Researcher: An arginine on a loop, near several histidines, marks this site on a phosphoesterase from Planctomycetia.

The target sequence is: MLIGILSDTHDRFERTQRAVQLLQEAGAEALVHCGDVTRPDMLSALTPLPAWFVFGNCDHTIALEREAEKLGIHCLGDGGEIELGGRRLAVTHSHLPGEVSRLLQAKPDYLFSGHSHIANDWQEGSTRRINPGALHRAAKYTVVLLNLETDEARSLEVAD

The starting minibinder, 63 residues long, is: QSEIEELEELIRMAEQFLRYLRRKLADPSASPAERREYREFYRDTRANLAVFRRELREARRAQ

Here is the predicted structure of the unmutated complex.
Amino acid sequence: MLIGILSDTHDRFERTQRAVQLLQEAGAEALVHCGDVTRPDMLSALTPLPAWFVFGNCDHTIALEREAEKLGIHCLGDGGEIELGGRRLAVTHSHLPGEVSRLLQAKPDYLFSGHSHIANDWQEGSTRRINPGALHRAAKYTVVLLNLETDEARSLEVAD
Amino acid sequence: QSEIEELEELIRMAEQFLRYLRRKLADPSASPAERREYREFYRDTRANLAVFRRELREARRAQ
Repeated sequence: MLIGILSDTHDRFERTQRAVQLLQEAGAEALVHCGDVTRPDMLSALTPLPAWFVFGNCDHTIALEREAEKLGIHCLGDGGEIELGGRRLAVTHSHLPGEVSRLLQAKPDYLFSGHSHIANDWQEGSTRRINPGALHRAAKYTVVLLNLETDEARSLEVAD
Repeated sequence: QSEIEELEELIRMAEQFLRYLRRKLADPSASPAERREYREFYRDTRANLAVFRRELREARRAQ
């Protein structure tokens, strides 16, 4: 199963649409958004695929929850764990103290995060941690295509 | 105010990560593969920090 990971889209609707199209064309079957969406109408850019998201520090929670329910997009609050492709995937924006530590205690296969706008991919104990980078305020705008069967991750640059 | 606060937080996190990476690169026990990864992160983090600092200056001028 291929999944797309993106984060920190803020108000960049057109860039987010291009990012999702790029992930779809590369074979992504689901999307995970690591927070800082931010406006509720941004969620419509994710609707081509099944999608999960978390709240970031810039997000308006009540309005996002309402829009996600209308669109059938899954809201994980400040952080949560899902199962896709037989893998346990934890997600949090990482801006709240203790959320990363709490999620790591369950020893998921992956933990996805955002917030720093800095793309990163590293191993922490038995959990692989990925920050896909940002689509706002970054030297490069990036998303990640992850193969949950092979553990291969590809960083994809999104044009301006 | 919140734009400036956001940029200041991004800068703090980038600077903290650069300090961490400098310590890792100074550690003689790092493998060649680990050192390559730390150097890449360092380069990318410096590029992002430059973006954040430029945008913070622009945001302050608009005040």

How do they meet?

Modeller: All structures and binding outcomes here are computed predictions, not measurements. Two binder helices lie against the target's loops. Binder Glu3, Glu6, Leu7 and Glu55 surround target Arg137, while other side chains meet the target stretch from His115 to Asn120, plus Ala138 and Ala139. Each step mutates the best binder so far, called the parent, and is compared with it.

Researcher: What does N48F do to recognition of the target?

Modeller: Predicted recognition suffers. Binder Asn48, on helix 2, hydrogen-bonds to the backbone of target Ala139. The variant has no reliable pose, but a phenylalanine side chain cannot make that bond, which may explain the loss.

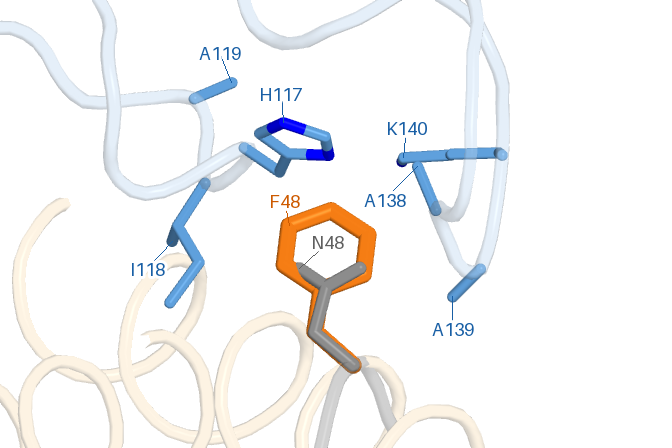
N48F near target Ala139, with the old side chain gray, the new one orange and target residues blue. Here and below, any dashes link polar atoms that lie close in one sampled model; some don't hold up in repeat predictions, and the text doesn't count them.

Researcher: Is binding enhanced by L10S?

Modeller: No, predicted binding is diminished. Leu10, on the binder's first helix, rests against target Ser116 and His117. The variant's placement is uncertain, though small, polar serine probably leaves that surface poorly covered.

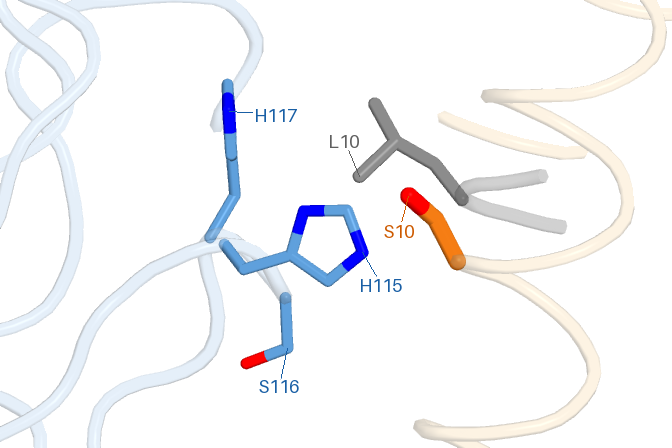
L10S beside target His115, Ser116 and His117.

Researcher: Tell me plainly whether L7F with F52L helps or harms binding.

Modeller: It harms predicted binding greatly. In the parent, Leu7 on helix 1 lies against target Arg137, and Phe52 on helix 2 against target His117. Both stay hydrophobic, so shape may matter, but no dependable pose emerges and neither mutation can be blamed alone.

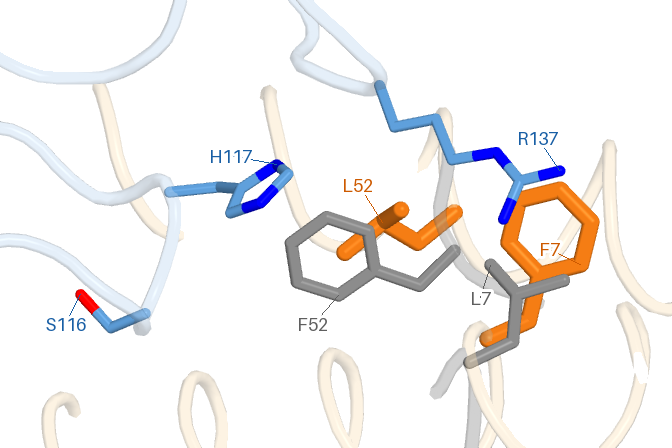
L7F and F52L with target Ser116, His117 and Arg137.

Researcher: Does A47P give the target a stronger partner than the parent?

Modeller: No, an equivalent one is predicted, so Ala47 stays. Alanine and proline both only graze target Ala139 from helix 2. Proline often disturbs helices, but no cost is evident here.

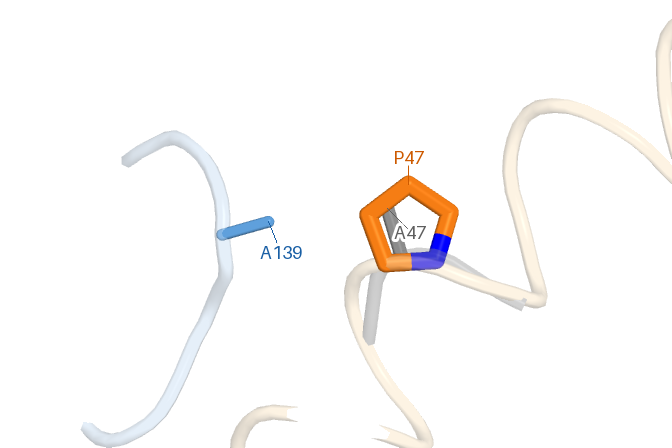
A47P beside target Ala139.

Researcher: How would you describe the impact of E6M on binding?

Modeller: Negligible, by prediction. Binder Glu6, on helix 1, forms a salt bridge with target Arg137 but sits near the like charge of target Asp36. Methionine instead meets target Cys58, and binder Gln1 gains a hydrogen bond to target Asn57. Gains and losses may cancel, and the parent stays.

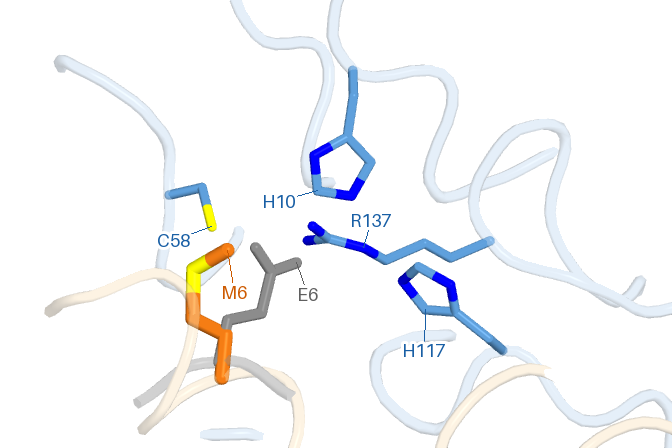
E6M among target His10, Cys58, His117 and Arg137.

Researcher: How would E3Q with E9H change engagement with the target?

Modeller: It is expected to weaken engagement. On helix 1, Glu3 packs against target Arg137 and pairs with its charge, while Glu9 hydrogen-bonds to target His115. Losing either acid could matter, but the variant cannot be placed reliably.

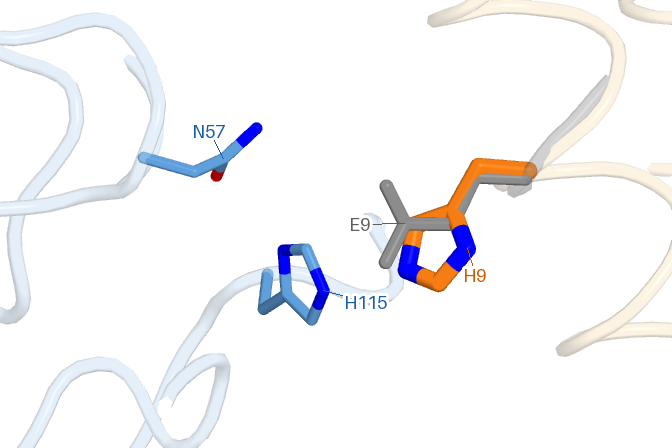
E9H near target Asn57 and His115.

Researcher: What happens to recognition with E6D and L7Y?

Modeller: Modelled recognition suffers. Both parent residues contact target Arg137. Aspartate shortens the acid's reach and tyrosine adds bulk, either of which might spoil the fit, though there is no trustworthy pose to show it.

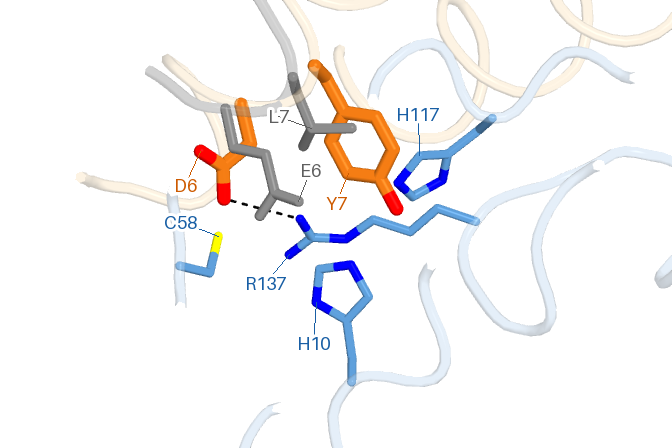
E6D and L7Y with target His10, Cys58, His117 and Arg137.

Researcher: Does N48P with F52M enhance binding?

Modeller: No, predicted binding is sharply diminished. Proline cannot replace Asn48's hydrogen bond to target Ala139 and may distort helix 2, while methionine removes the ring lying against target His117. The pose is uncertain, and the two effects cannot be separated.

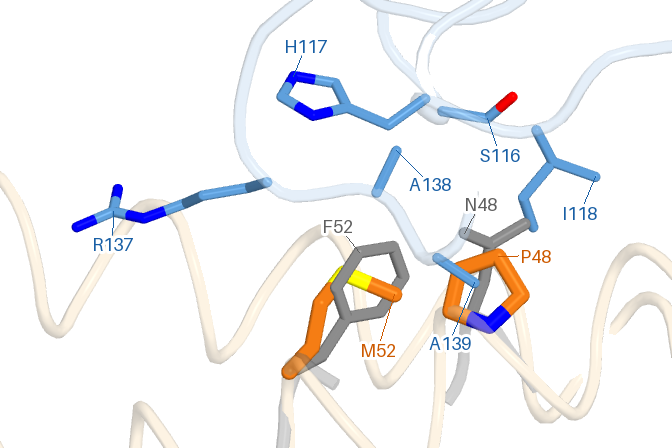
N48P and F52M laid onto the parent's pose, near target His117, Arg137 and Ala139.

Researcher: Does F41Q help or harm?

Modeller: It helps predicted binding greatly. Phe41, on helix 2, rests against Asn120 on a target strand, and glutamine hydrogen-bonds to that residue instead. A polar amide probably suits this polar partner better than a hydrophobic ring does. This variant becomes the parent.

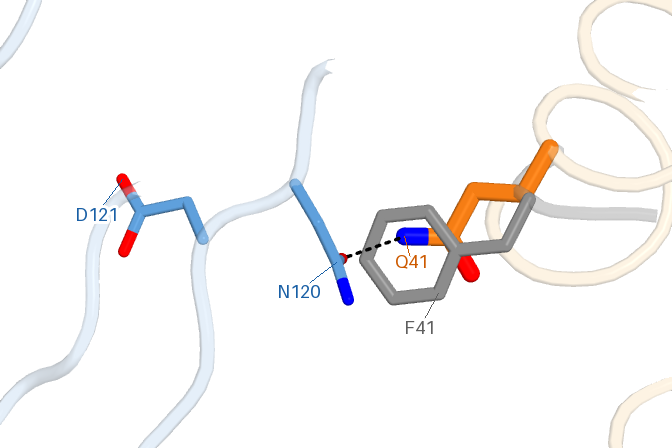
F41Q beside target Asn120 and Asp121.

Researcher: Does L7E make a stronger partner than this new parent?

Modeller: No, a weaker one is predicted. Glutamate keeps leucine's packing against target Arg137 and adds a salt bridge. Binder Val51 and Phe52 also gain contact with target Arg137 and Ile118, respectively. These contacts don't explain the loss, though crowding another acid among those around the arginine could.

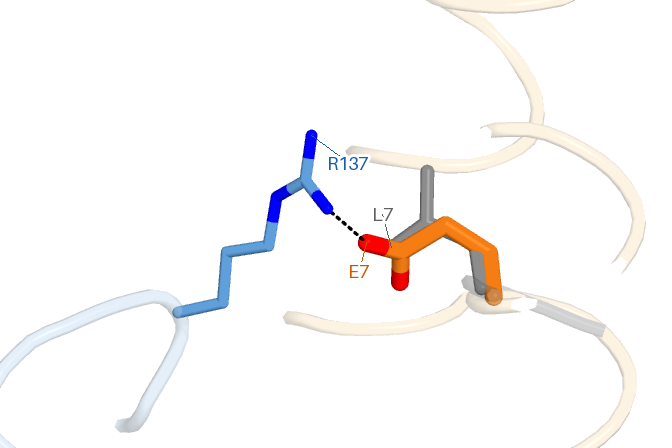
L7E beside target Arg137.

Researcher: What is the impact of L10V?

Modeller: Negative, in the prediction. Where leucine sits against target Ser116 and His117, valine only brushes them and His115, and binder Glu3 loses its packing against target Arg137. As with serine, the side chain seems too short.

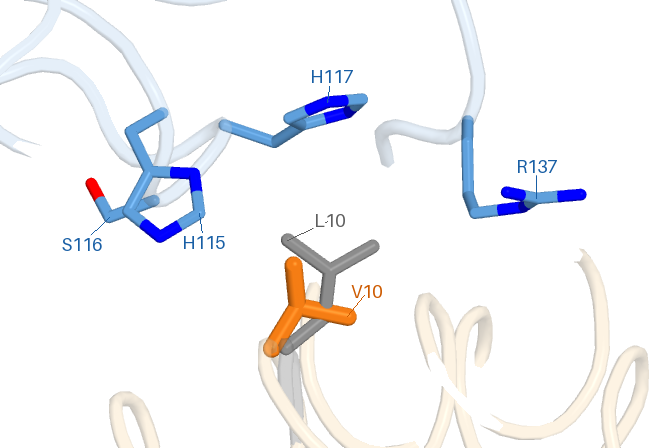
L10V with target His115, Ser116, His117 and Arg137.

Researcher: How does E55D change engagement?

Modeller: It strengthens modelled engagement and is carried forward. Aspartate, on helix 2, keeps both the packing and the salt bridge with target Arg137. Binder Leu10 and Val51 now pack against that arginine too, while Glu3 keeps only its salt bridge. The shorter acid may seat the arginine closer to the binder's hydrophobic residues.

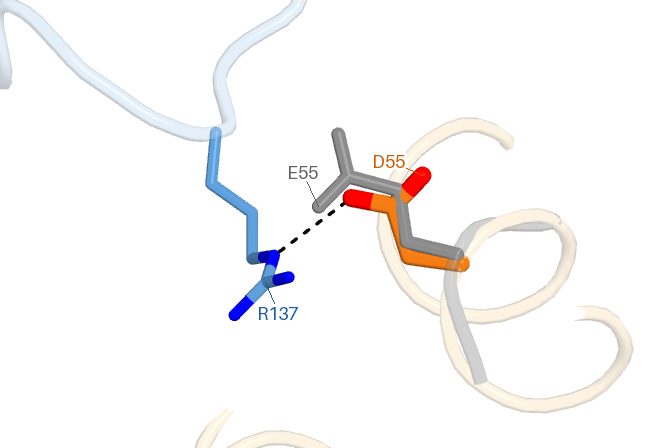
E55D beside target Arg137.

Researcher: How does E3L affect recognition?

Modeller: Predicted recognition looks essentially the same, so Glu3 stays. Leucine gives up the salt bridge and merely skims target Arg137, and binder Leu10 loses its contact with that arginine. This bridge near the binder's end appears dispensable.

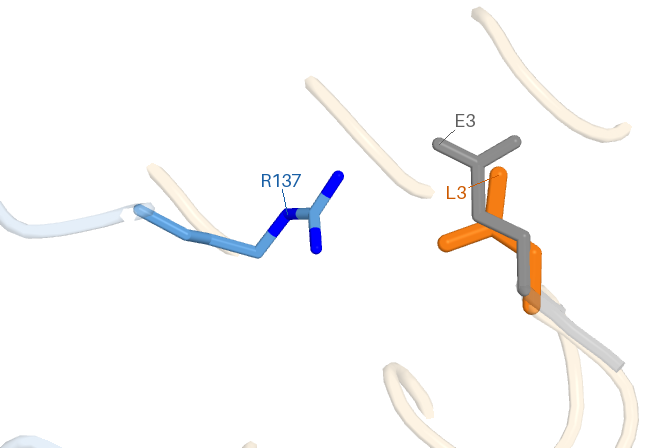
E3L beside target Arg137.

Researcher: Is binding enhanced by F17M with D44I?

Modeller: Yes, predicted binding is enhanced, and both enter the parent. On helix 1, Phe17 by now lies against target Ile118, whereas methionine just grazes target Asn120. On helix 2, Asp44 brushes target Lys140, and isoleucine brushes target Ile118 and Ala119.

The benefit may be indirect. Binder Gln41 shifts its hydrogen bond from target Asn120 to the backbone of Ala119 while packing against Asn120, and binder Asn48 gains contact with target Ile118. Neither mutation can take the credit alone.

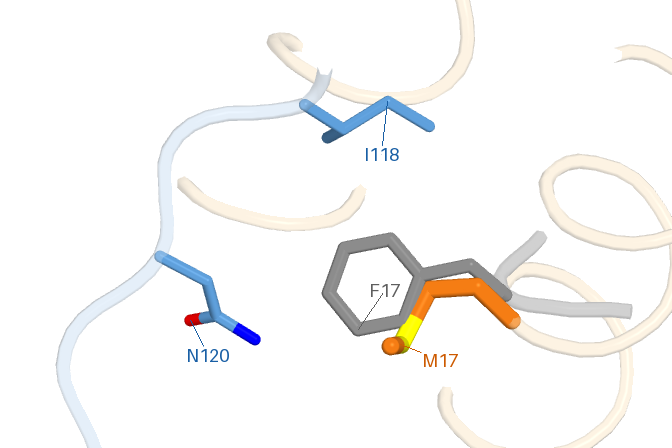
F17M near target Ile118 and Asn120.

Researcher: Tell me whether A14M with N48T helps or harms.

Modeller: It harms predicted binding severely, leaving no reliable pose. Ala14, on helix 1, hardly reaches target Ile118, while binder Asn48 packs against it and bonds to the backbone of target Ala139. Methionine might crowd the interface, threonine might fall short of that bond, or both.

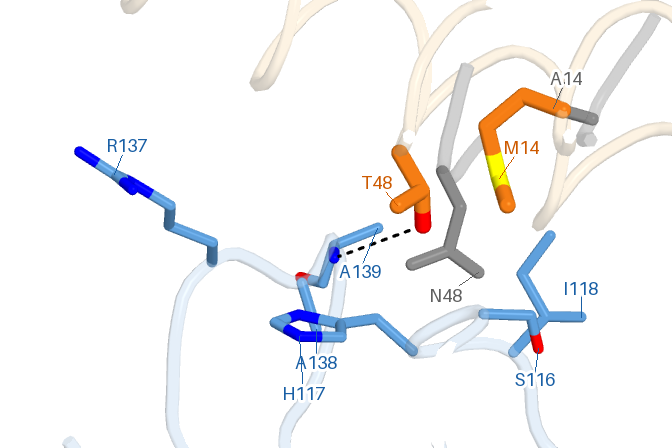
A14M and N48T with target residues including Ile118 and Ala139.

Researcher: Does L7Q with M13H give the target a stronger partner?

Modeller: No, a far weaker one is expected. Glutamine keeps Leu7's contact with target Arg137, but histidine finds no stable contact where Met13, on helix 1, covers target His115 and Ser116. Around the arginine, binder Leu10 and Phe52 lose their packing and Asp55 its salt bridge, although Glu3 gains packing and Glu6 a bridge. Losing methionine is a plausible cause, but this step doesn't isolate it.

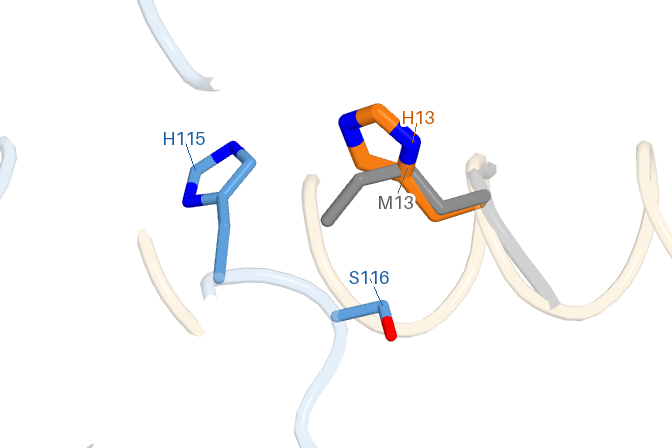
M13H beside target His115 and Ser116.

Researcher: How would you describe the impact of F52L with D55N?

Modeller: Strongly negative, by prediction. Binder Phe52 spans target His117, Ile118 and Arg137, whereas leucine reaches only the arginine. Asparagine loses Asp55's salt bridge and scarcely meets that arginine, which also loses binder Leu10 but gains a bridge from Glu6. Binder Asn48 trades packing against target Ile118 for Ala138 and adds a bond to the target's His117 backbone. Losing the ring, the charge or both probably outweighs those gains.

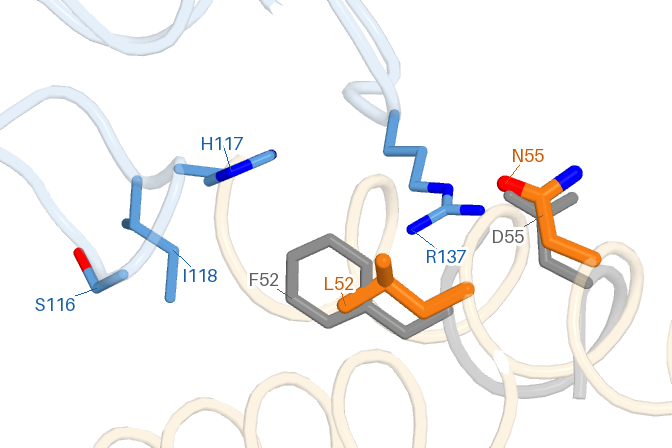
F52L and D55N with target Ser116, His117, Ile118 and Arg137.

Researcher: Which design is best overall?

Modeller: The one carrying F17M, F41Q, D44I and E55D. It is predicted to bind far better than the start, with a confidently modelled interface.

Its sequence is: QSEIEELEELIRMAEQMLRYLRRKLADPSASPAERREYREQYRITRANLAVFRRDLREARRAQ

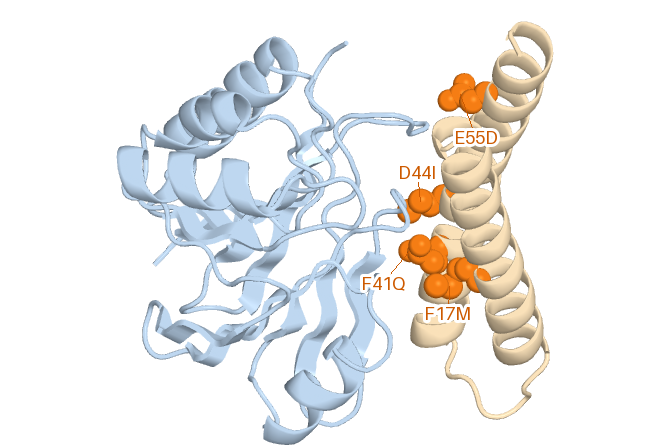
The final complex, with the target pale blue, the binder pale orange and side chains that differ from the start as orange spheres.

Researcher: What does this target want from a binder?

Modeller: The predictions favor surrounding target Arg137 with the binder's hydrophobic Leu7, Leu10 and Phe52, plus a short acid at position 55. Target His115 through Ile118 seem to want long or aromatic side chains, supplied by binder Leu10, Met13 and Phe52, though the evidence for the last two comes from paired mutations. Amides at binder positions 41 and 48 suit the target backbone at Ala119 and Ala139, and binder Met17 and Ile44 are favored as a pair. Binder positions 3, 6 and 47 each tolerate a substitution.

The predictions argue against shortening binder Leu10, placing phenylalanine at 41 or 48, or adding an acid at 7, even one that forms a salt bridge. They also disfavor the combinations that replace Met13, Asn48 or Phe52.